The site on this SnoaL-like domain-containing protein poses a mixed chemical problem: tryptophans, phenylalanines and aliphatic side chains lie among hydrogen-bonding groups and charged residues, many of them acidic. A binder has to cover the nonpolar surface while leaving the polar groups with suitable partners. The structures and binding effects described here come from a structure prediction model and are plausible estimates, not measurements.

The target sequence is: MNLRKLLFLCLLLPAGNKIAADNKPVEETIIALERAAMDRWAKGDPDGFIELSTDDVVYIDPFLEQKFEGIDQLKELYETIRGKVEIDRYEFIRPVVQAAGGCAVLTYNFISYYKEEVHKWNCTEVYRLETSGKWKIIHTHWSLVKPLK

The starting binder is an antibody Fv: VH: EVQLVESGGGLVQPGGSLRLSCAASGFIFKFFTLNWVRQAPGKGLEWVGEIRDIPYSYTTHYAESVKGRFTISRDDSKNSLYLQMNSLKTEDTAVYYCARDDEPRLAPSPLKERPFPWGQGTTVTVSS VL: DIVMTQTPLSLSVTPGQPASISCKSSQSLLDEFGYTEMNWVLQKPGQSPQRLIYEVSKRASGVPDRFSGSGSGTDFTLKISRVEAEDVGVYYCMQSLEGLTFGQGTKLEIK

The predicted pose of the binder on its target:
Amino acid sequence: MNLRKLLFLCLLLPAGNKIAADNKPVEETIIALERAAMDRWAKGDPDGFIELSTDDVVYIDPFLEQKFEGIDQLKELYETIRGKVEIDRYEFIRPVVQAAGGCAVLTYNFISYYKEEVHKWNCTEVYRLETSGKWKIIHTHWSLVKPLK
Amino acid sequence: EVQLVESGGGLVQPGGSLRLSCAASGFIFKFFTLNWVRQAPGKGLEWVGEIRDIPYSYTTHYAESVKGRFTISRDDSKNSLYLQMNSLKTEDTAVYYCARDDEPRLAPSPLKERPFPWGQGTTVTVSS
Amino acid sequence: DIVMTQTPLSLSVTPGQPASISCKSSQSLLDEFGYTEMNWVLQKPGQSPQRLIYEVSKRASGVPDRFSGSGSGTDFTLKISRVEAEDVGVYYCMQSLEGLTFGQGTKLEIK
Repeated sequence: MNLRKLLFLCLLLPAGNKIAADNKPVEETIIALERAAMDRWAKGDPDGFIELSTDDVVYIDPFLEQKFEGIDQLKELYETIRGKVEIDRYEFIRPVVQAAGGCAVLTYNFISYYKEEVHKWNCTEVYRLETSGKWKIIHTHWSLVKPLK
Repeated sequence: EVQLVESGGGLVQPGGSLRLSCAASGFIFKFFTLNWVRQAPGKGLEWVGEIRDIPYSYTTHYAESVKGRFTISRDDSKNSLYLQMNSLKTEDTAVYYCARDDEPRLAPSPLKERPFPWGQGTTVTVSS
Repeated sequence: DIVMTQTPLSLSVTPGQPASISCKSSQSLLDEFGYTEMNWVLQKPGQSPQRLIYEVSKRASGVPDRFSGSGSGTDFTLKISRVEAEDVGVYYCMQSLEGLTFGQGTKLEIK
């Protein structure tokens, strides 16, 4: 009957099953998190990335001479542009996630479109699996592909 | 509502000193480069100098015409920009404006607007 | 120092007619990120300056579409497709790559 099989399976799952090192479900989760935050950003709402970031997040961007450390600095920076970013559409190009040990590194090329403007970027996001079971950003690094001439 | 309000202008003799202030509101002051720009009576706009934002360690740059005589400073806790003017000359007679630089660039932009706000100016007259 | 040279220095225009102002920089205004730091500023009579155009051709908020900027390299142009009475004032080109440097100004008047 199902009760002994179900009990046996429950006891084995916590102790006997290994999570595979191949991280397709993690990759899908991380890309979905990034896309959800980017959709809000594209409409001038930086809170998607703020909520996704840890208190100890590190932020690096080509327009800043020095890295920013901690969510408070990032919040202040993003407040300067709240409601002002507008992206008509964007593309994540070849997003890849490399995961190990509760850490996931997302890399992608990014194209943003606004009216006649086309801007190209490269991004690295480092996610950590928190004790809550949620993946959150601990490091964001943007680089610029020089604007079209 | 971004506001920049200059104060401290007045009449001063050649060789004298004067300190101008610019009170700012409506933006996160520490992330913006700030400028002093002046306009002599009947003349065009002339840059005086800049003070960079906190990411650039508040570095300053000056027009050659004022270098060594004028000092720009800022107090981010008071949202205030200052211009200390020493060894004043009659040629320094002008309306002095403070101006805030663009919104910081950020990845990923674009921004649908980039304000470059100016104050209303304060008048400095250097004459005997 | 970057020198901005502006022509003409004075312009009288019949309302509804176009106007064009030229500016030449002494060097490239391209920054390290690939943006060209070229601006147009208007000072209306009795008022503080206001920026009209940034990054060569982008209109500041609230600026009518009859104003357009163009240019490449060191040569830049501001055009007003149909001059209106409210457009009177002094127009300056302004570089923002290294400090701010202004052209001499072009006084626009209605005749």

Numbering is sequential along each chain. Binder residues are marked heavy-chain or light-chain, and numbered residues without either label belong to the target. Each candidate is built on, and compared with, the best design so far, called the incumbent.

The first candidate changes heavy-chain proline 110 to leucine, in CDR-H3, and is predicted to bind about as well as the start. The main-chain hydrogen bond with Glu86 and the packing against Tyr114 persist, while the side chain trades Ile87 for Ser112 and His119. The exchange appears to be even, and proline stays.

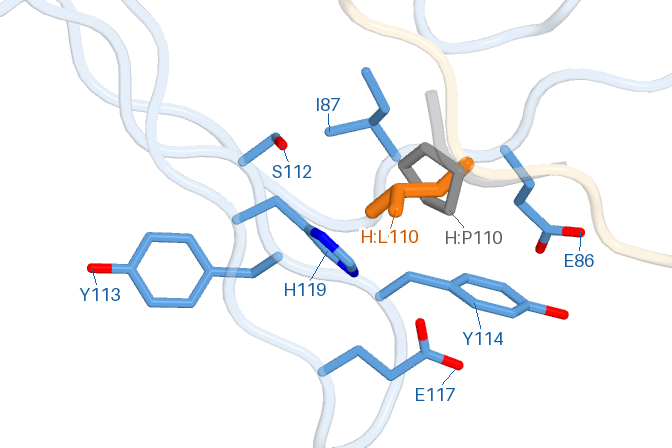
Heavy-chain proline 110 to leucine near Glu86, Ile87, Tyr114 and His119, with the old side chain gray, the new one orange and target residues blue. Throughout, dashed lines are the polar contacts of just the one model drawn; the text goes by what most predictions agree on, which may be fewer bonds.

Changing heavy-chain leucine 106 to glutamate together with heavy-chain proline 108 to isoleucine, both in CDR-H3, is predicted to weaken binding. The leucine's contacts with Leu77, Tyr78 and Ile81 disappear, and the glutamate, although hydrogen-bonded to Tyr59, sits close to Asp61. Isoleucine keeps the proline's largely aromatic neighbours but loses the backbone hydrogen bond to Trp41. Charge repulsion and lost packing are likely costs, though neither substitution is tested alone. Both are dropped.

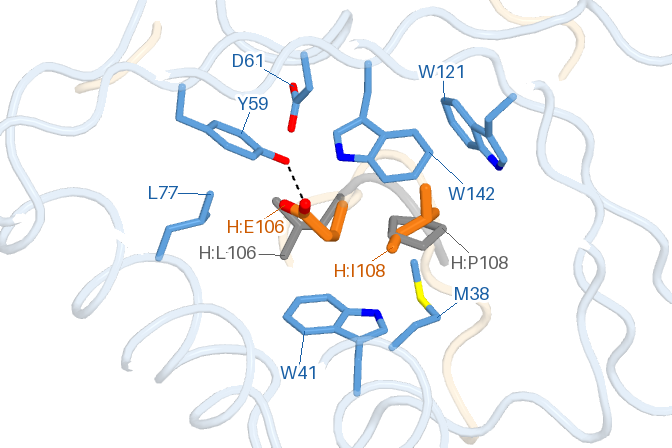
Heavy-chain leucine 106 to glutamate and proline 108 to isoleucine, with Trp41, Tyr59, Asp61 and Leu77.

The next candidate pairs heavy-chain alanine 107 to glutamate with heavy-chain proline 108 to phenylalanine, and computed binding goes down. Alanine lies against Trp121 and Trp142, its backbone hydrogen-bonded to Tyr59 and Asp61. Glutamate retains only the Trp121 packing and brings its negative charge near Asp61. Phenylalanine preserves the proline's packing partners, but its backbone bonds to Ser112 instead of Trp41. Repulsion is again plausible, as is excess bulk, and the starting design remains the incumbent.

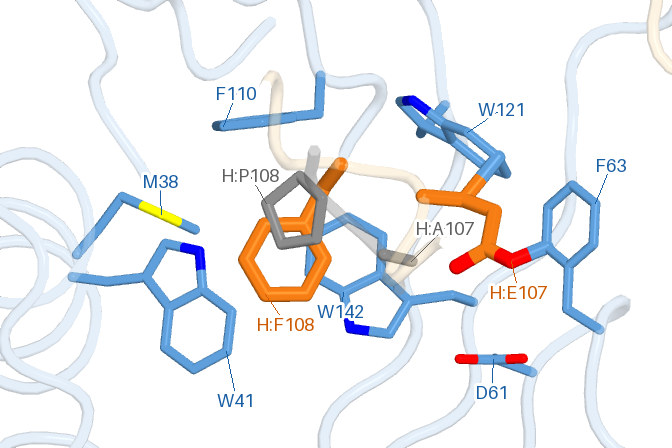
Heavy-chain alanine 107 to glutamate and proline 108 to phenylalanine, with Trp41, Asp61, Trp121 and Trp142.

In CDR-H2, heavy-chain proline 55 to leucine is predicted to strengthen binding. Proline only grazes Glu65, whereas leucine reaches Leu64 and Phe68. Covering this hydrophobic patch with a branched aliphatic side chain probably explains the gain, even though heavy-chain Leu106 loses contact with Trp41. This candidate becomes the incumbent.

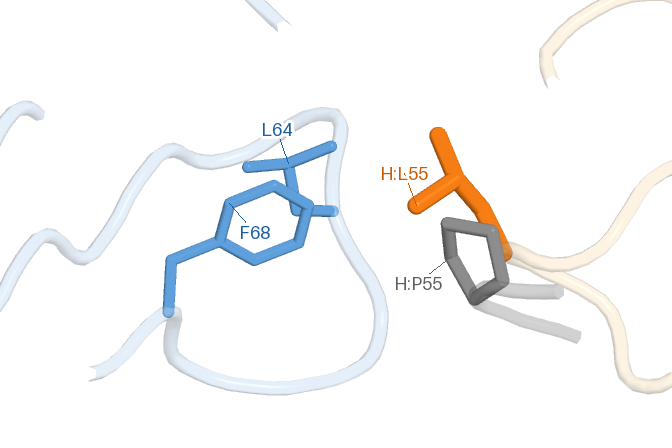
Heavy-chain proline 55 to leucine, beside Leu64 and Phe68.

A candidate combining heavy-chain tyrosine 56 to lysine, in CDR-H2, with heavy-chain aspartate 102 to proline, in CDR-H3, is expected to be a stronger binder. Lysine gives up the tyrosine's hydrogen bond to the Phe63 backbone but still rests against Glu65. Neither aspartate nor proline touches the target consistently, and some packing is lost elsewhere in CDR-H3, so the contacts do not explain the gain. A more positive binder may suit this acidic site, or proline may steady the loop. Both substitutions are carried forward, their separate contributions unknown.

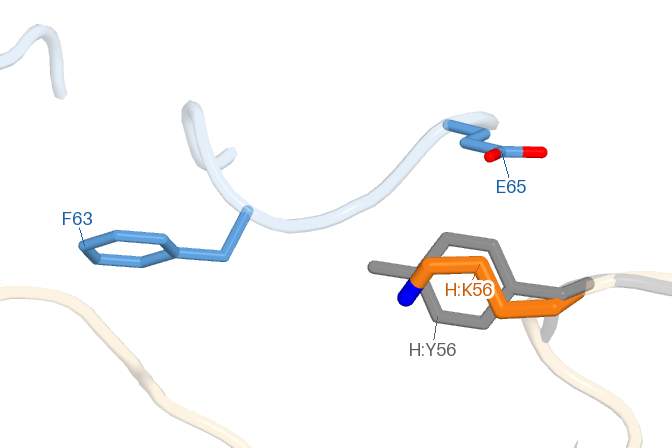
Heavy-chain tyrosine 56 to lysine, beside Phe63 and Glu65.

With heavy-chain alanine 107 to proline, computed binding is essentially unchanged. The ring keeps Trp121 and Trp142 and adds packing against Asp61 and Phe63, but the backbone hydrogen bonds to Tyr59 and Asp61 are lost, in keeping with proline's lack of an amide hydrogen. The added packing may offset the missing bonds. Alanine is retained.

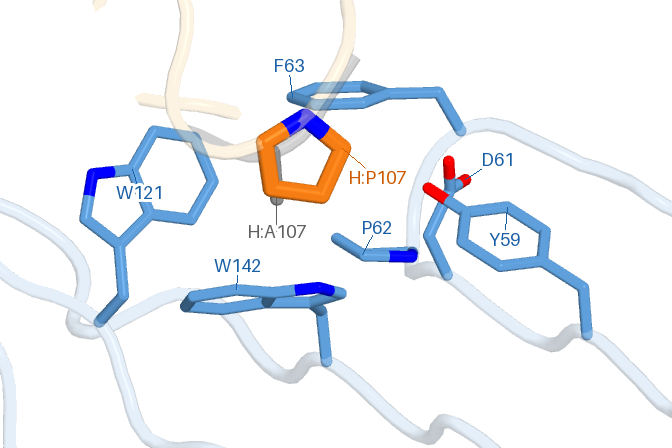
Heavy-chain alanine 107 to proline, among Tyr59, Asp61, Phe63, Trp121 and Trp142.

Heavy-chain phenylalanine 32 to tyrosine, in CDR-H1, is predicted to make little difference to binding. Phenylalanine leans on Thr80, while tyrosine only brushes Thr80 and Lys84, and heavy-chain Ile28 also loses its Thr80 contact. This packing seems to contribute little, and the incumbent stands.

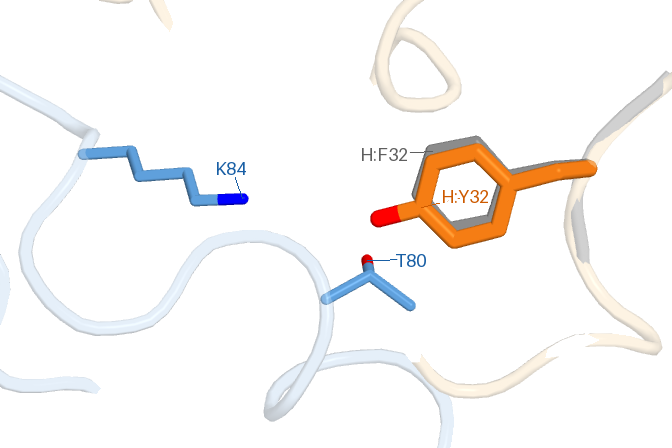
Heavy-chain phenylalanine 32 to tyrosine, near Thr80 and Lys84.

Changing heavy-chain alanine 107 to serine gives what is expected to be an equivalent binder. Serine preserves the alanine's backbone hydrogen bonds and tryptophan contacts, and its hydroxyl adds a bond to Asp61. That bond may merely repay the cost of removing the hydroxyl from water. The substitution is not kept.

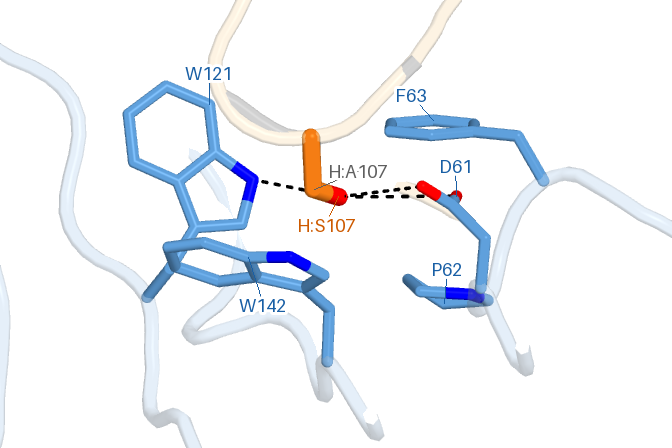
Heavy-chain alanine 107 to serine, with Asp61, Trp121 and Trp142.

Heavy-chain serine 109 to methionine, in CDR-H3, leaves computed binding about level. Serine contacts Val85, whereas methionine extends to Phe63 and Trp121 and makes a backbone hydrogen bond to Ser112. Next to it, heavy-chain Pro110 exchanges Ile87 for His119. A long, flexible side chain apparently finds room without net benefit, so serine stays.

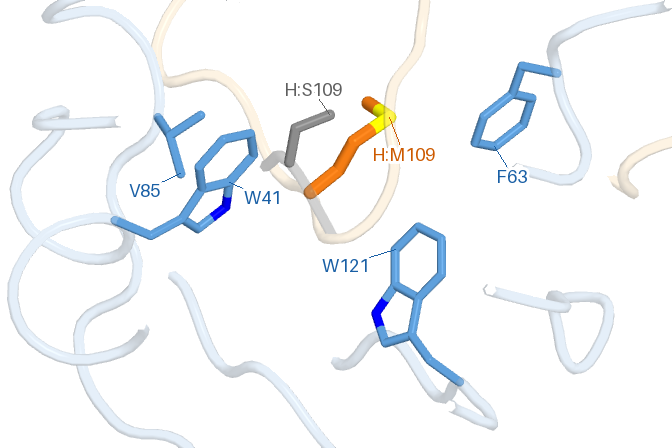
Heavy-chain serine 109 to methionine, with Trp41, Phe63, Val85 and Trp121.

The candidate carrying heavy-chain proline 108 to alanine is predicted to bind better. Alanine keeps the backbone hydrogen bond to Trp41 and the contacts with Phe110 and Trp142, but gives up packing against Met38, Trp41 and Trp121. Heavy-chain Ala107 also loses its bond to Tyr59. These losses cannot account for an improvement; perhaps a smaller, less constrained residue lets the loop settle among the aromatic rings with less strain. This candidate becomes the incumbent.

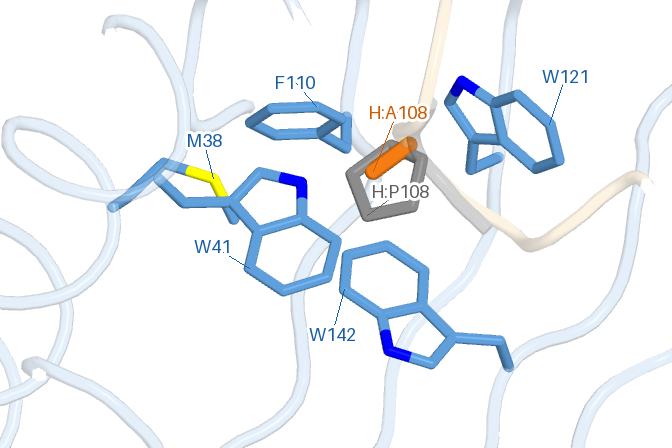
Heavy-chain proline 108 to alanine, among Met38, Trp41, Phe110, Trp121 and Trp142.

Heavy-chain serine 109 to proline is predicted to weaken binding greatly. In the incumbent, serine makes only glancing contact with Trp41, Ile81 and Val85. Proline presses against Trp41, Val85 and Ile87, while heavy-chain Phe31 loses Phe68 and heavy-chain Leu106 loses Leu64. Since the larger methionine is tolerated in the previous incumbent, size alone is an unlikely cause. The ring may instead force a backbone shape that disturbs the wider fit. Serine is retained.

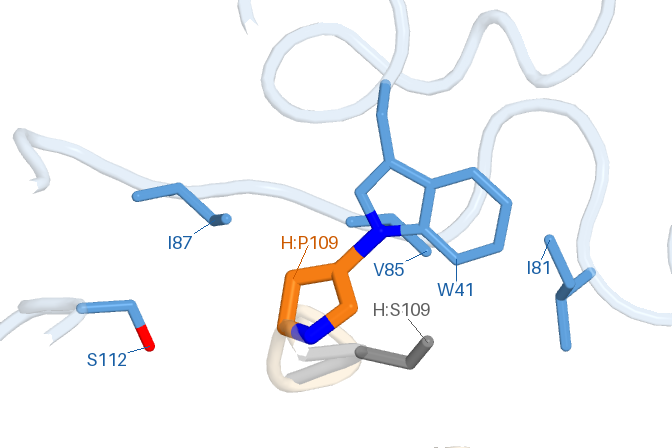
Heavy-chain serine 109 to proline, with Trp41, Ile81, Val85 and Ile87.

Combining heavy-chain serine 109 to tyrosine with light-chain phenylalanine 33 to methionine, in CDR-L1, gives a candidate predicted to bind far worse. Tyrosine lies against Trp41 and Val85, and methionine adds His119 and Trp121 to the phenylalanine's partners, Phe63 and Leu144. Elsewhere, hydrogen bonds form with Glu65 and Glu117, but heavy-chain Leu106 loses Leu64 and light-chain Tyr35 loses Phe63. A rigid ring beside Trp41 may displace the binder, echoing the proline result, although the light-chain substitution could share the blame. Neither is kept.

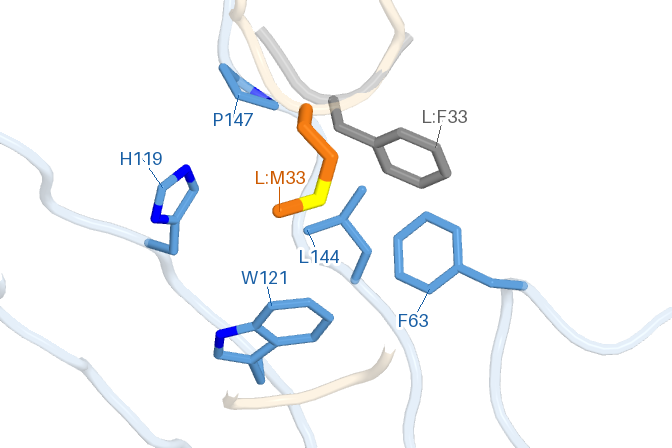
Light-chain phenylalanine 33 to methionine near Phe63, His119, Trp121 and Leu144, with the old binder laid onto the new pose.

Heavy-chain lysine 112 to isoleucine, in CDR-H3, is predicted to leave binding much as it is. Isoleucine loses the hydrogen bond to the Gly83 backbone, keeps the main-chain bond with Lys84 and the contact with Glu86, and adds packing against Lys84. The positive charge thus appears dispensable, but with nothing gained the lysine stays.

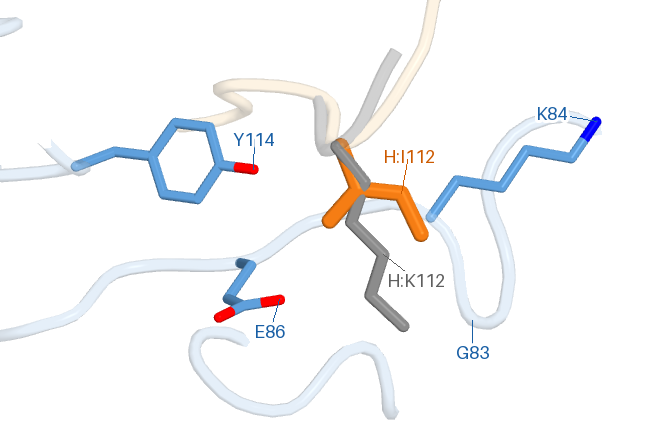
Heavy-chain lysine 112 to isoleucine, beside Gly83, Lys84 and Glu86.

Changing heavy-chain proline 110 to glycine is expected to give a weaker binder. The main-chain bond with Glu86 survives, but the packing against Ile87 and Tyr114 vanishes. Because leucine serves about as well as proline in the starting design, the likely need is for a nonpolar side chain against Tyr114, though glycine's flexibility may add to the cost. The incumbent is unchanged.

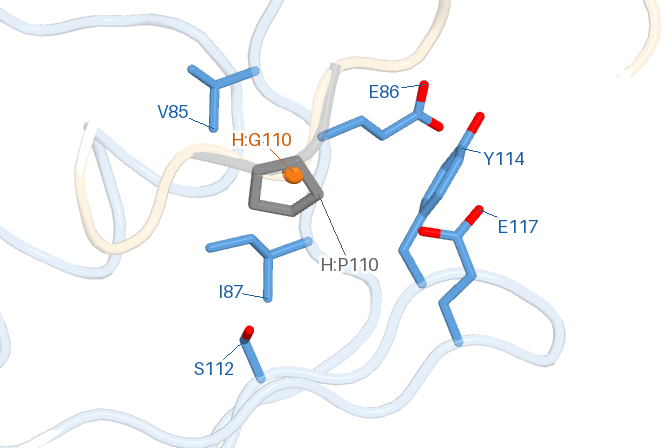
Heavy-chain proline 110 to glycine, with Glu86, Ile87 and Tyr114.

With heavy-chain lysine 112 to arginine and light-chain glutamate 32 to arginine, the latter in CDR-L1, computed binding holds about steady. The heavy-chain arginine keeps the lysine's contacts and adds a salt bridge to Glu86, while the light-chain position scarcely reaches Lys146 with either charge. Competition from water may leave the new ion pair worth little, or the two effects may cancel. Neither substitution is adopted.

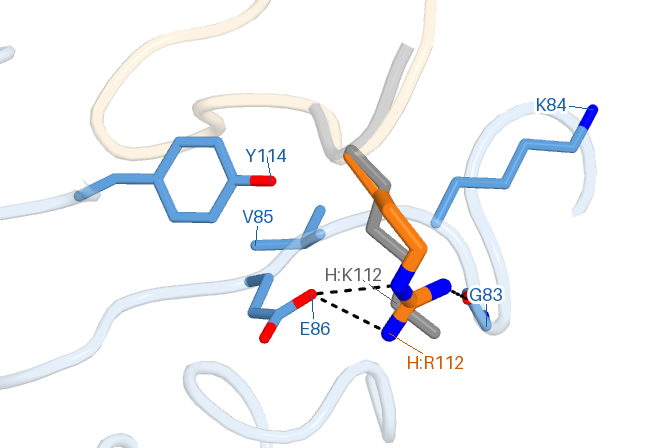
Heavy-chain lysine 112 to arginine, beside Gly83, Lys84 and Glu86.

The best design overall carries four heavy-chain substitutions: proline 55 to leucine, tyrosine 56 to lysine, aspartate 102 to proline and proline 108 to alanine. It is predicted to bind far better than the start, and its interface is modelled with confidence.

Its sequence is: VH: EVQLVESGGGLVQPGGSLRLSCAASGFIFKFFTLNWVRQAPGKGLEWVGEIRDILKSYTTHYAESVKGRFTISRDDSKNSLYLQMNSLKTEDTAVYYCARDPEPRLAASPLKERPFPWGQGTTVTVSS VL: DIVMTQTPLSLSVTPGQPASISCKSSQSLLDEFGYTEMNWVLQKPGQSPQRLIYEVSKRASGVPDRFSGSGSGTDFTLKISRVEAEDVGVYYCMQSLEGLTFGQGTKLEIK

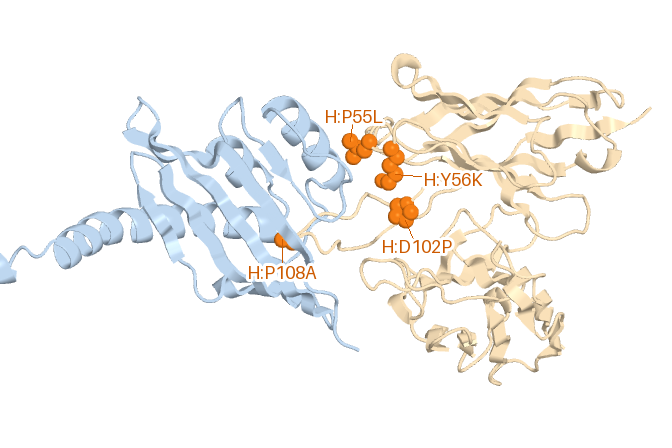
The whole final complex, with the target pale blue, the binder pale orange and the side chains that differ from the start as orange spheres.

The predictions favor an interface carried mainly by CDR-H3. Heavy-chain Leu106 supplies aliphatic surface against Leu64, Leu77, Tyr78 and Ile81. Heavy-chain position 107 suits a small, uncharged residue beside Asp61, with alanine, serine and proline about equal, and alanine is the best residue tried at heavy-chain position 108, among the aromatic rings. Heavy-chain position 109 accepts serine or flexible methionine, and heavy-chain position 110 favors a nonpolar side chain against Tyr114. Heavy-chain position 112 is more permissive, keeping its main-chain bond to Lys84 with each residue tried.

Outside this loop, the predictions favor leucine at heavy-chain position 55 to cover Leu64 and Phe68, and heavy-chain Lys56 beside Glu65, at least when paired with heavy-chain Pro102. Heavy-chain Phe31 and light-chain Phe33 add aromatic packing, and heavy-chain Lys30, heavy-chain Glu103 and light-chain Lys58 form salt bridges with Glu76, Lys84 and Glu117, respectively, though none of these is varied alone. The predictions argue against proline at heavy-chain position 109 and glycine at heavy-chain position 110. Less certainly, because the evidence comes from paired substitutions, they also disfavor acidic side chains near Asp61, bulky residues at heavy-chain position 108 and tyrosine at heavy-chain position 109.